The target was an NlpC/P60 domain-containing protein from Streptosporangiales, possibly a single domain of it.

Target sequence: MVTSAATIGASLLVAGPVQAAAAPQQAATVSALTSVSKARAAKQKSRANYAVRYAYKQIGDPYRYGGTGPGSWDCSGLAGGSWRKAGVKLPRTTQQIYRAVKFKVSWKGAVAGDLLFFYGGKSHMGIYVGNGYMIHAPGSGRRVKKVKLNSYYKRNFSGAVRPGY

Starting binder sequence: QEYNIPSEEMIEKIYESLKKNIKSEEGLELYLRMRREIDEYLKKGDLKGASELMYEYFAKFEELYEKEEEEEEEEEEQ

Computed backbone of the complex, before any changes:
């Protein structure tokens, strides 16, 4: 009875080496990409802060259909001008900006510098400045102003993007 | 640089969006007036005028919404 049980020890070597050997190369690649991603995020944040400060300085400027600054603006001209001063060029119109900026943002996920879009066809836009406020050029006969994003704006929200990446 | 000119399709989407804000007879009247006035500009091919008037109506709807919200809150507190 029972004489051949001595060779089972070889099967205990199965689990370890292949998975461990692969991880260092993947970890180094992930670490390098993480460092580049952090640098891009920091630069984007710096540019967003600059764009927000620029937009604040335009409060009181009149609305002008087709306006791209200086001194007068339409909604996308203000957004484009603010981000251009921050070193990021955006297309001219609200719809073009939405299409061109691939980083899409939800209402809840918006942070300062993000561009918010309103109404059907994304016909209006502004720059979010944090704390539930945006700056926008609201229309003919009016001036660039800071407004609270109350439930009316939330109901009419149609998208948001994060430029600068 | 007049590129924020809405197409007829885009204007219809704006109409649908603003219709959702109607809570009252005043809101319905504002909506119907908006449609009539903007459609007159579109008939003339005056897209710039239509766009400018539309922005005026955005402000009117916002003001009406705020007024109606205040009235609802006051009635509930009474």
């Amino acid at each position: 009875m029972v004489t051949s049980a001595a060779t089972i020890g070889a099967s205990l070597l199965v689990a370890g080496p292949v998975q461990a050997a692969a991880a260092p190369q993947q970890a180094a690649t992930v670490s390098a990409l993480t460092s580049v991603s952090k640098a891009r995020a920091a630069k984007q944040k710096s540019r967003a802060n600059y764009a927000v400060r620029y937009a604040y300085k335009q409060i009181g400027d009149p609305y002008r259909y087709g306006g791209t600054g200086p001194g007068s603006w339409d909604c996308s001209g203000l957004a484009g001008g603010s981000w251009r001063k921050a070193g990021v060029k955006l297309p001219r119109t609200t719809q073009q900006i939405y299409r061109a900026v691939k980083f899409k943002v939800s209402w809840k996920g918006a942070v300062a510098g993000d561009l918010l879009f309103f109404y059907g066809g994304k016909s209006h836009m502004g720059i979010y400045v944090g704390n539930g406020y945006m700056i926008h050029a609201p229309g003919s006969g009016r001036r660039v102003k800071k407004v609270k994003l109350n439930s009316y704006y939330k109901r009419n929200f149609s998208g948001a993007v994060r430029p600068g990446y | 640089q007049e590129y924020n000119i809405p197409s007829e399709e885009m204007i219809e989407k704006i109409y649908e969006s603003l219709k959702k804000n109607i809570k009252s007879e005043e809101g319905l009247e504002l909506y119907l007036r908006m449609r009539r006035e903007i459609d007159e500009y579109l008939k003339k091919g005056d897209l710039k005028g239509a766009s400018e008037l539309m922005y005026e109506y955005f402000a009117k709807f916002e003001e009406l919404y705020e007024k109606e919200e205040e009235e609802e809150e006051e009635e509930e507190e009474q």

Every structure and binding effect described here was computed, and none was measured.

## Variant 1: position 2

E2->K, in the binder's N-terminal loop, was predicted to be beneficial. The glutamate had rested against target Y65. The lysine lay against target G66 and made a backbone hydrogen bond to target R92, while binder Y3, N4 and S51 picked up contacts with target Y65. Since the new charge sat near the like-charged target R64, the gain may have come from a resettled loop. This variant became the parent.

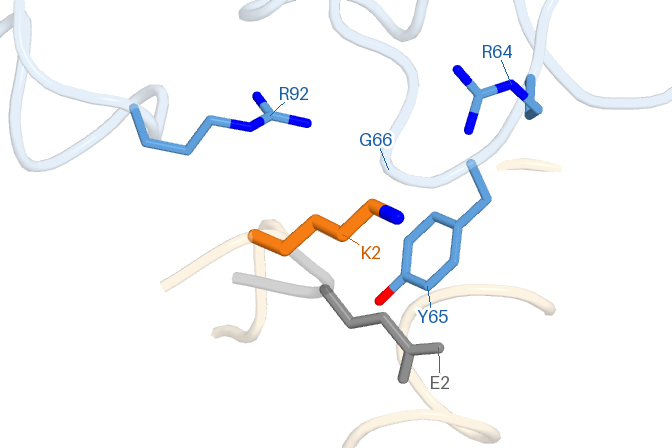
E2->K beside target R64, Y65, G66 and R92, with the old side chain in gray, the new one in orange and target residues in blue. These views use one predicted model apiece and draw its polar contacts as dashes; some don't hold up in repeat predictions, and the text doesn't count them.

## Variant 2: position 3

Next door, Y3->R was predicted to be strongly deleterious. The tyrosine had packed against target Y65 and G66, whereas the arginine variant could not be placed reliably on the target. Trading a ring for a positive charge near target R92 may have unsettled the loop. The parent stayed.

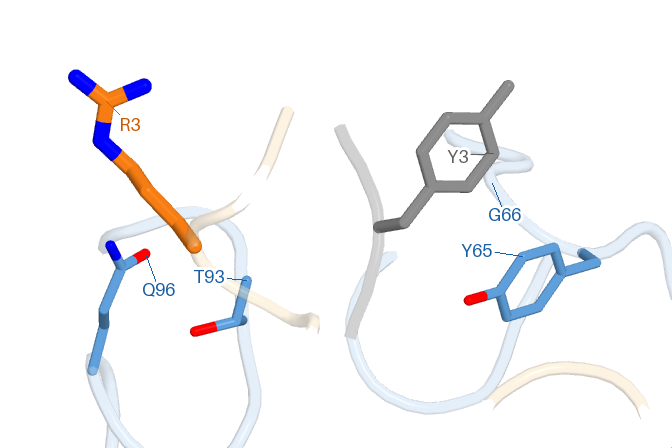
Y3->R laid onto the parent's pose, with target Y65, G66, T93 and Q96.

## Variant 3: position 62

In helix 3, E62->F was predicted to be neutral. The glutamate had touched target Y152 and Y153, hydrogen bonding to the latter. Phenylalanine kept both neighbors and also reached target Y119, H124, H136 and P138. The broader packing perhaps only made up for the lost hydrogen bond, and the mutation was not kept.

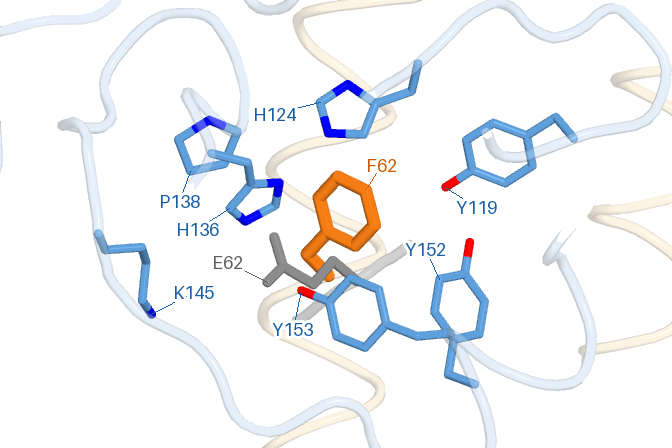
E62->F among target Y119, H124, H136, P138, Y152 and Y153.

## Variant 4: position 13

The helix 1 mutation K13->L was predicted to be deleterious and was dropped. Both side chains lay against target G120, so the contacts did not explain the loss.

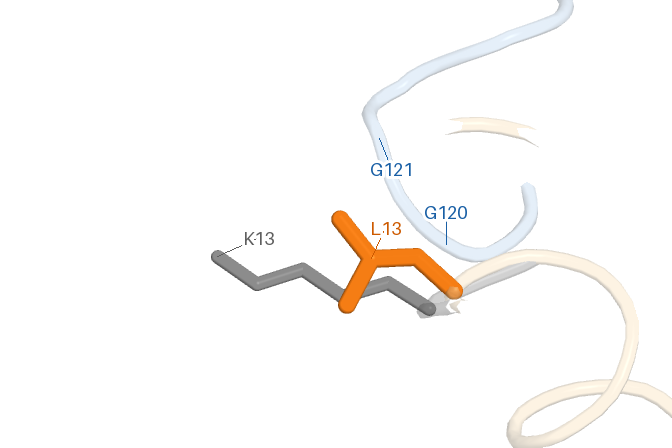
K13->L near target G120 and G121.

## Variant 5: position 62

A strongly deleterious effect was predicted for E62->K. Where the glutamate had engaged target Y152 and Y153, the charge reversal left no dependable binding pose. This site had accepted both an acid and an aromatic ring, so the positive charge was the likely problem, with target R142 and K145 nearby. The parent was retained.

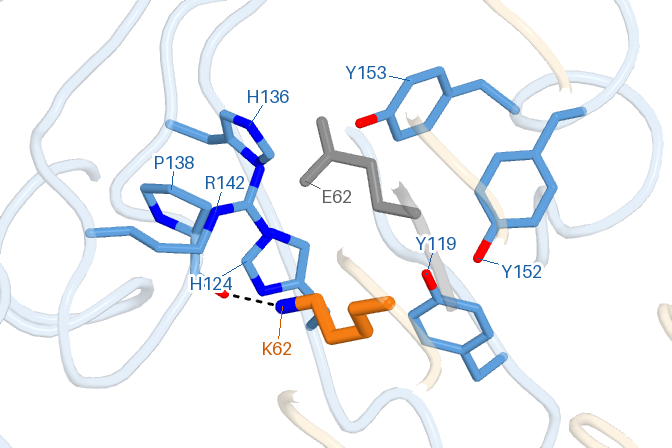
E62->K with target Y119, H124, R142, Y152 and Y153.

## Variant 6: position 55

Y55->H, in helix 3, was predicted to be beneficial. The tyrosine had pressed against target Y65, C75, S123 and H124 and hydrogen bonded to the S123 backbone. Histidine kept that bond without the packing, and binder E66 gained a hydrogen bond to target N150. A smaller polar ring may have fitted this recess more comfortably. The mutation was carried forward.

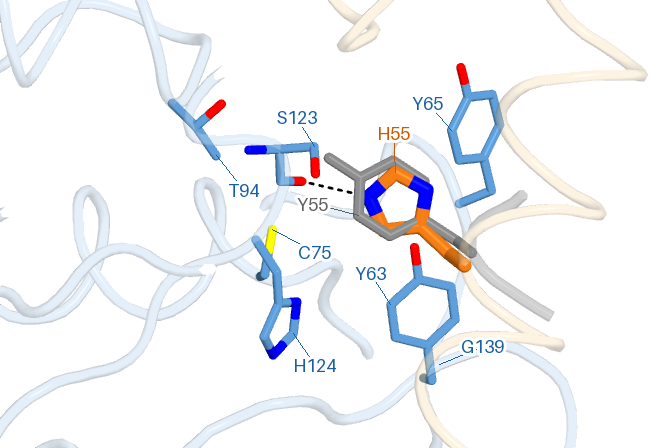
Y55->H amid target Y65, C75, S123 and H124.

## Variant 7: positions 10 and 62

Together, M10->D/E62->A were predicted to be beneficial. In helix 1, the methionine had simply leaned on target Q95, whereas aspartate hydrogen bonded to it and touched target G121. At position 62, alanine retained target Y152 but gave up target Y153 and the salt bridge that glutamate made to target K145 in this parent. Binder I14 gained contact with target G120, while binder E66 lost its bond to target N150. Neither mutation could be credited alone, and both entered the parent.

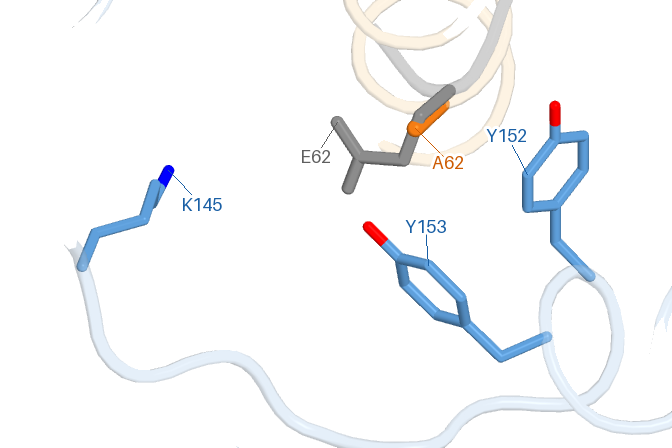
E62->A beside target K145, Y152 and Y153.

## Variant 8: position 6

The prediction for P6->I, in the N-terminal loop, was beneficial. Proline had made no lasting contact with the target, but isoleucine packed against target S123. Binder D10 and L18 also came to touch target G120 and Y152, respectively, although binder N4, N21 and S51 lost hydrogen bonds in this model. Added nonpolar contact, or a loop freed from proline's constraint, could account for the gain. This became the new parent.

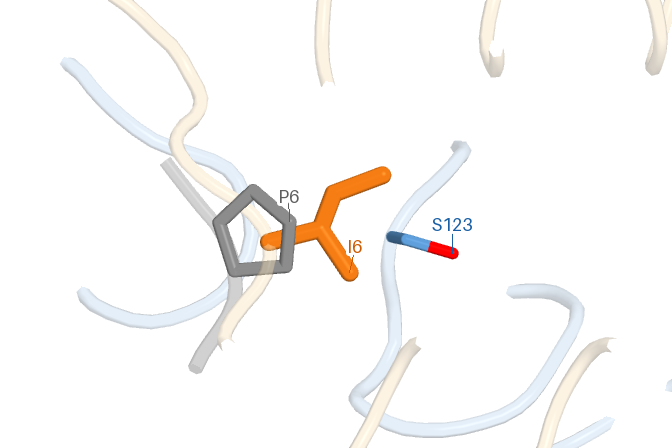
P6->I next to target S123.

## Variant 9: position 56

E56->R, in helix 3, was predicted to be neutral. Both residues rested on target S140. The arginine, along with binder K60, now lay close to the like-charged target R142, but long, flexible side chains may have eased the repulsion. The parent kept its glutamate.

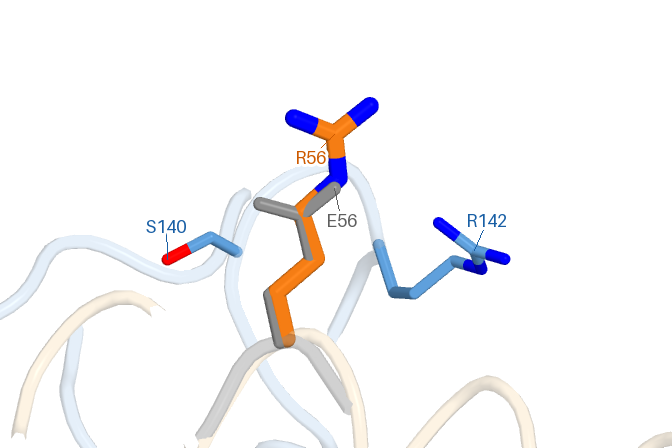
E56->R with target S140 and R142.

## Variant 10: position 61

Further along that helix, F61->H was likewise predicted to be neutral and was not adopted. Either ring packed against target Y152, suggesting that this contact tolerated some polarity. The hydrogen bond from binder D10 to target Q95 disappeared without an evident penalty.

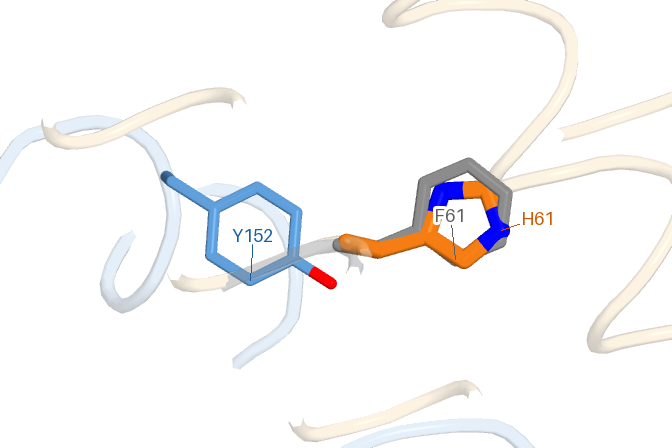
F61->H against target Y152.

## Variant 11: position 14

Shortening a helix 1 side chain with I14->V had a neutral predicted effect. Valine still reached target G120, so the extra carbon seemed dispensable. Elsewhere, binder Y65 gained contacts with target N150 and S151 as binder L18 left target Y152. Isoleucine stayed.

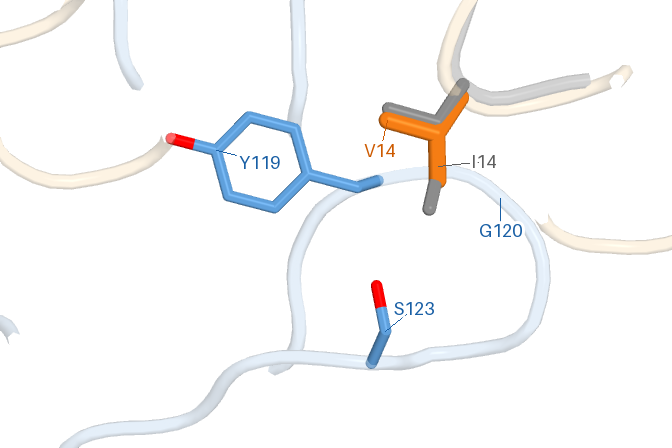
I14->V near target Y119, G120 and S123.

## Variant 12: positions 3 and 48

The pair Y3->D/K48->V was predicted to be deleterious. Both original residues had packed on target Y65, one from the loop and the other from helix 3. Aspartate moved to target R92 and T93, forming a salt bridge with R92, while valine only grazed target Y65. Binder K2 also lost its backbone bond to target R92. The new ion pair apparently could not replace the packing, though the blame could not be divided between the mutations. Both were discarded.

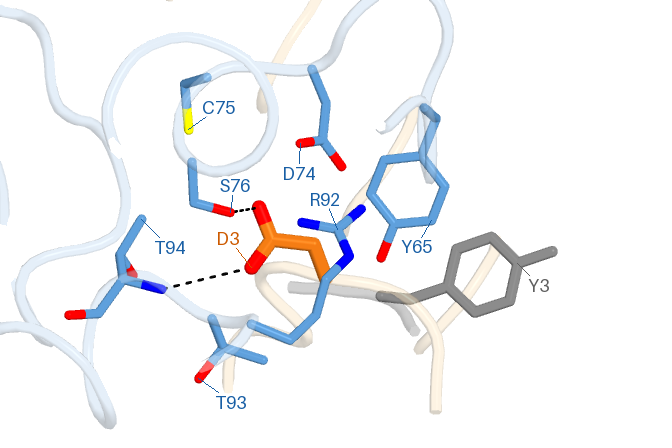
Y3->D with target Y65, R92 and T93.

## Variant 13: position 2

The reversion K2->E was predicted to be neutral. Glutamate lay against target R92 in place of the backbone hydrogen bond made by lysine. The earlier advantage of lysine thus seemed to depend on the rest of the binder, which had since changed. Lysine remained in the parent.

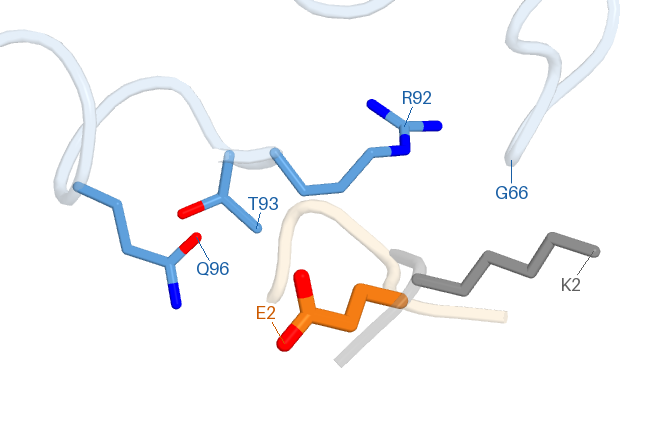
K2->E beside target G66, R92, T93 and Q96.

## Variant 14: position 3

For Y3->L, the predicted effect was neutral. Leucine lost the tyrosine's contact with target G66 but still packed on target Y65. Set beside the arginine and aspartate variants, this suggested that a bulky, uncharged side chain mattered more than an aromatic ring. The parent was unchanged.

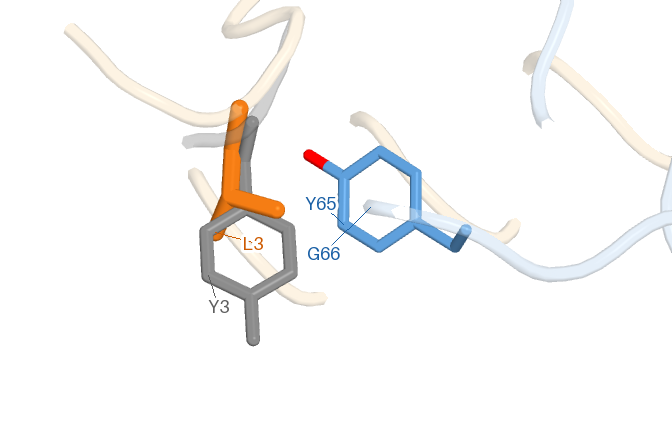
Y3->L with target Y65 and G66.

## Variant 15: position 59

A59->E, in helix 3, was predicted to be neutral. Like alanine, glutamate touched target P138 and R142, and it added a salt bridge to target K145. The cost of stripping water from the charges, or the accompanying loss of the bond between binder D10 and target Q95, may have offset it. Alanine was retained.

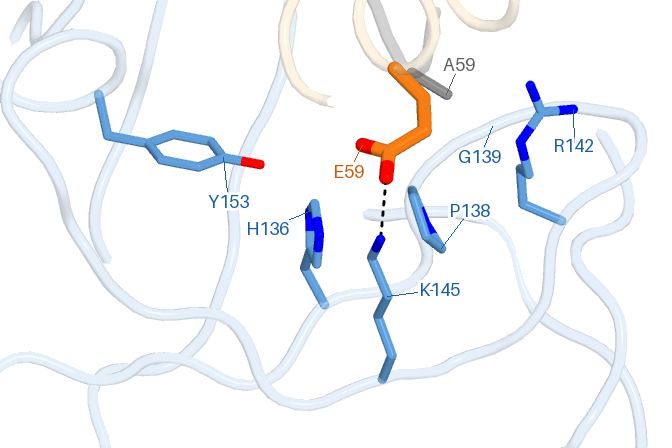
A59->E among target P138, R142 and K145.

## Variant 16: position 52

Removing a helix 3 charge with E52->Q was predicted to be neutral. Glutamine rested on target Y65 just as glutamate had, implying that this contact did not need the charge. The mutation was not kept.

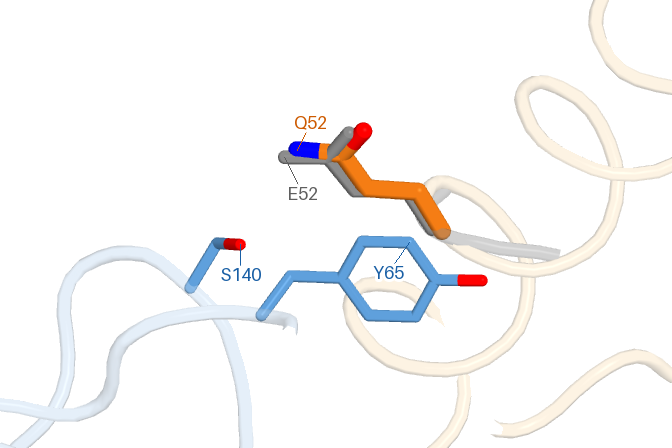
E52->Q near target Y65 and S140.

## The final design

The best design was variant 8, carrying E2->K/P6->I/M10->D/Y55->H/E62->A. It was predicted to bind far better than the starting design, and its interface was modelled with confidence.

Final binder sequence: QKYNIISEEDIEKIYESLKKNIKSEEGLELYLRMRREIDEYLKKGDLKGASELMHEYFAKFAELYEKEEEEEEEEEEQ

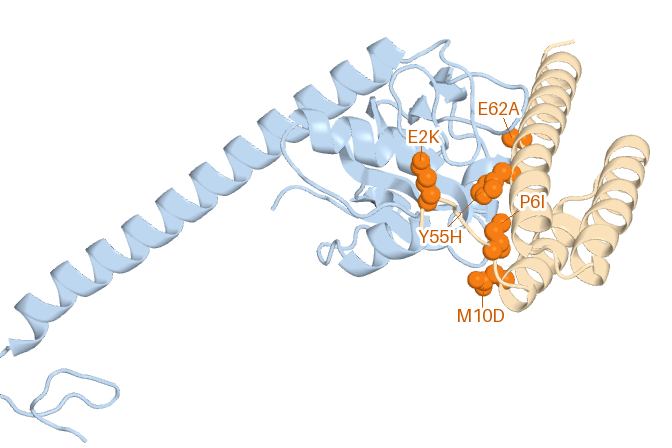
The final complex, with the target in pale blue, the binder in pale orange and the side chains that differ from the start as orange spheres.

## What the predictions favored

Target Y65 was a focus of the final interface, contacted by binder Y3, N4, K48, E52 and, in that model, H55. The predictions favored a bulky, uncharged residue at binder position 3, either tyrosine or leucine, and the smaller histidine over tyrosine at 55. In the binder's loop, N4 also hydrogen bonded to target S76 and T94, and isoleucine was preferred to proline at 6, against target S123. Lysine at 2 helped only in the earlier background.

Helix 1 met target Q95, G120 and G121, with aspartate at 10 favored in combination with alanine at 62, and either isoleucine or valine serving at 14. Binder F58 packed on target Y119, S123 and H124, though it was never varied. Binder L18, N21, F61, A62 and Y65 surrounded target Y152, where position 61 accepted either ring tried and 62 accepted acidic, aromatic or small side chains.

The predictions most strongly disfavored arginine at binder position 3 and lysine at 62, although arginine was tolerated at 56. They also argued against leucine at 13 and against changing 3 and 48 together in a way that uncovered target Y65. Neither variant that added a salt bridge improved on its parent, so the predictions favored preserving the packing and backbone hydrogen bonds over adding ion pairs.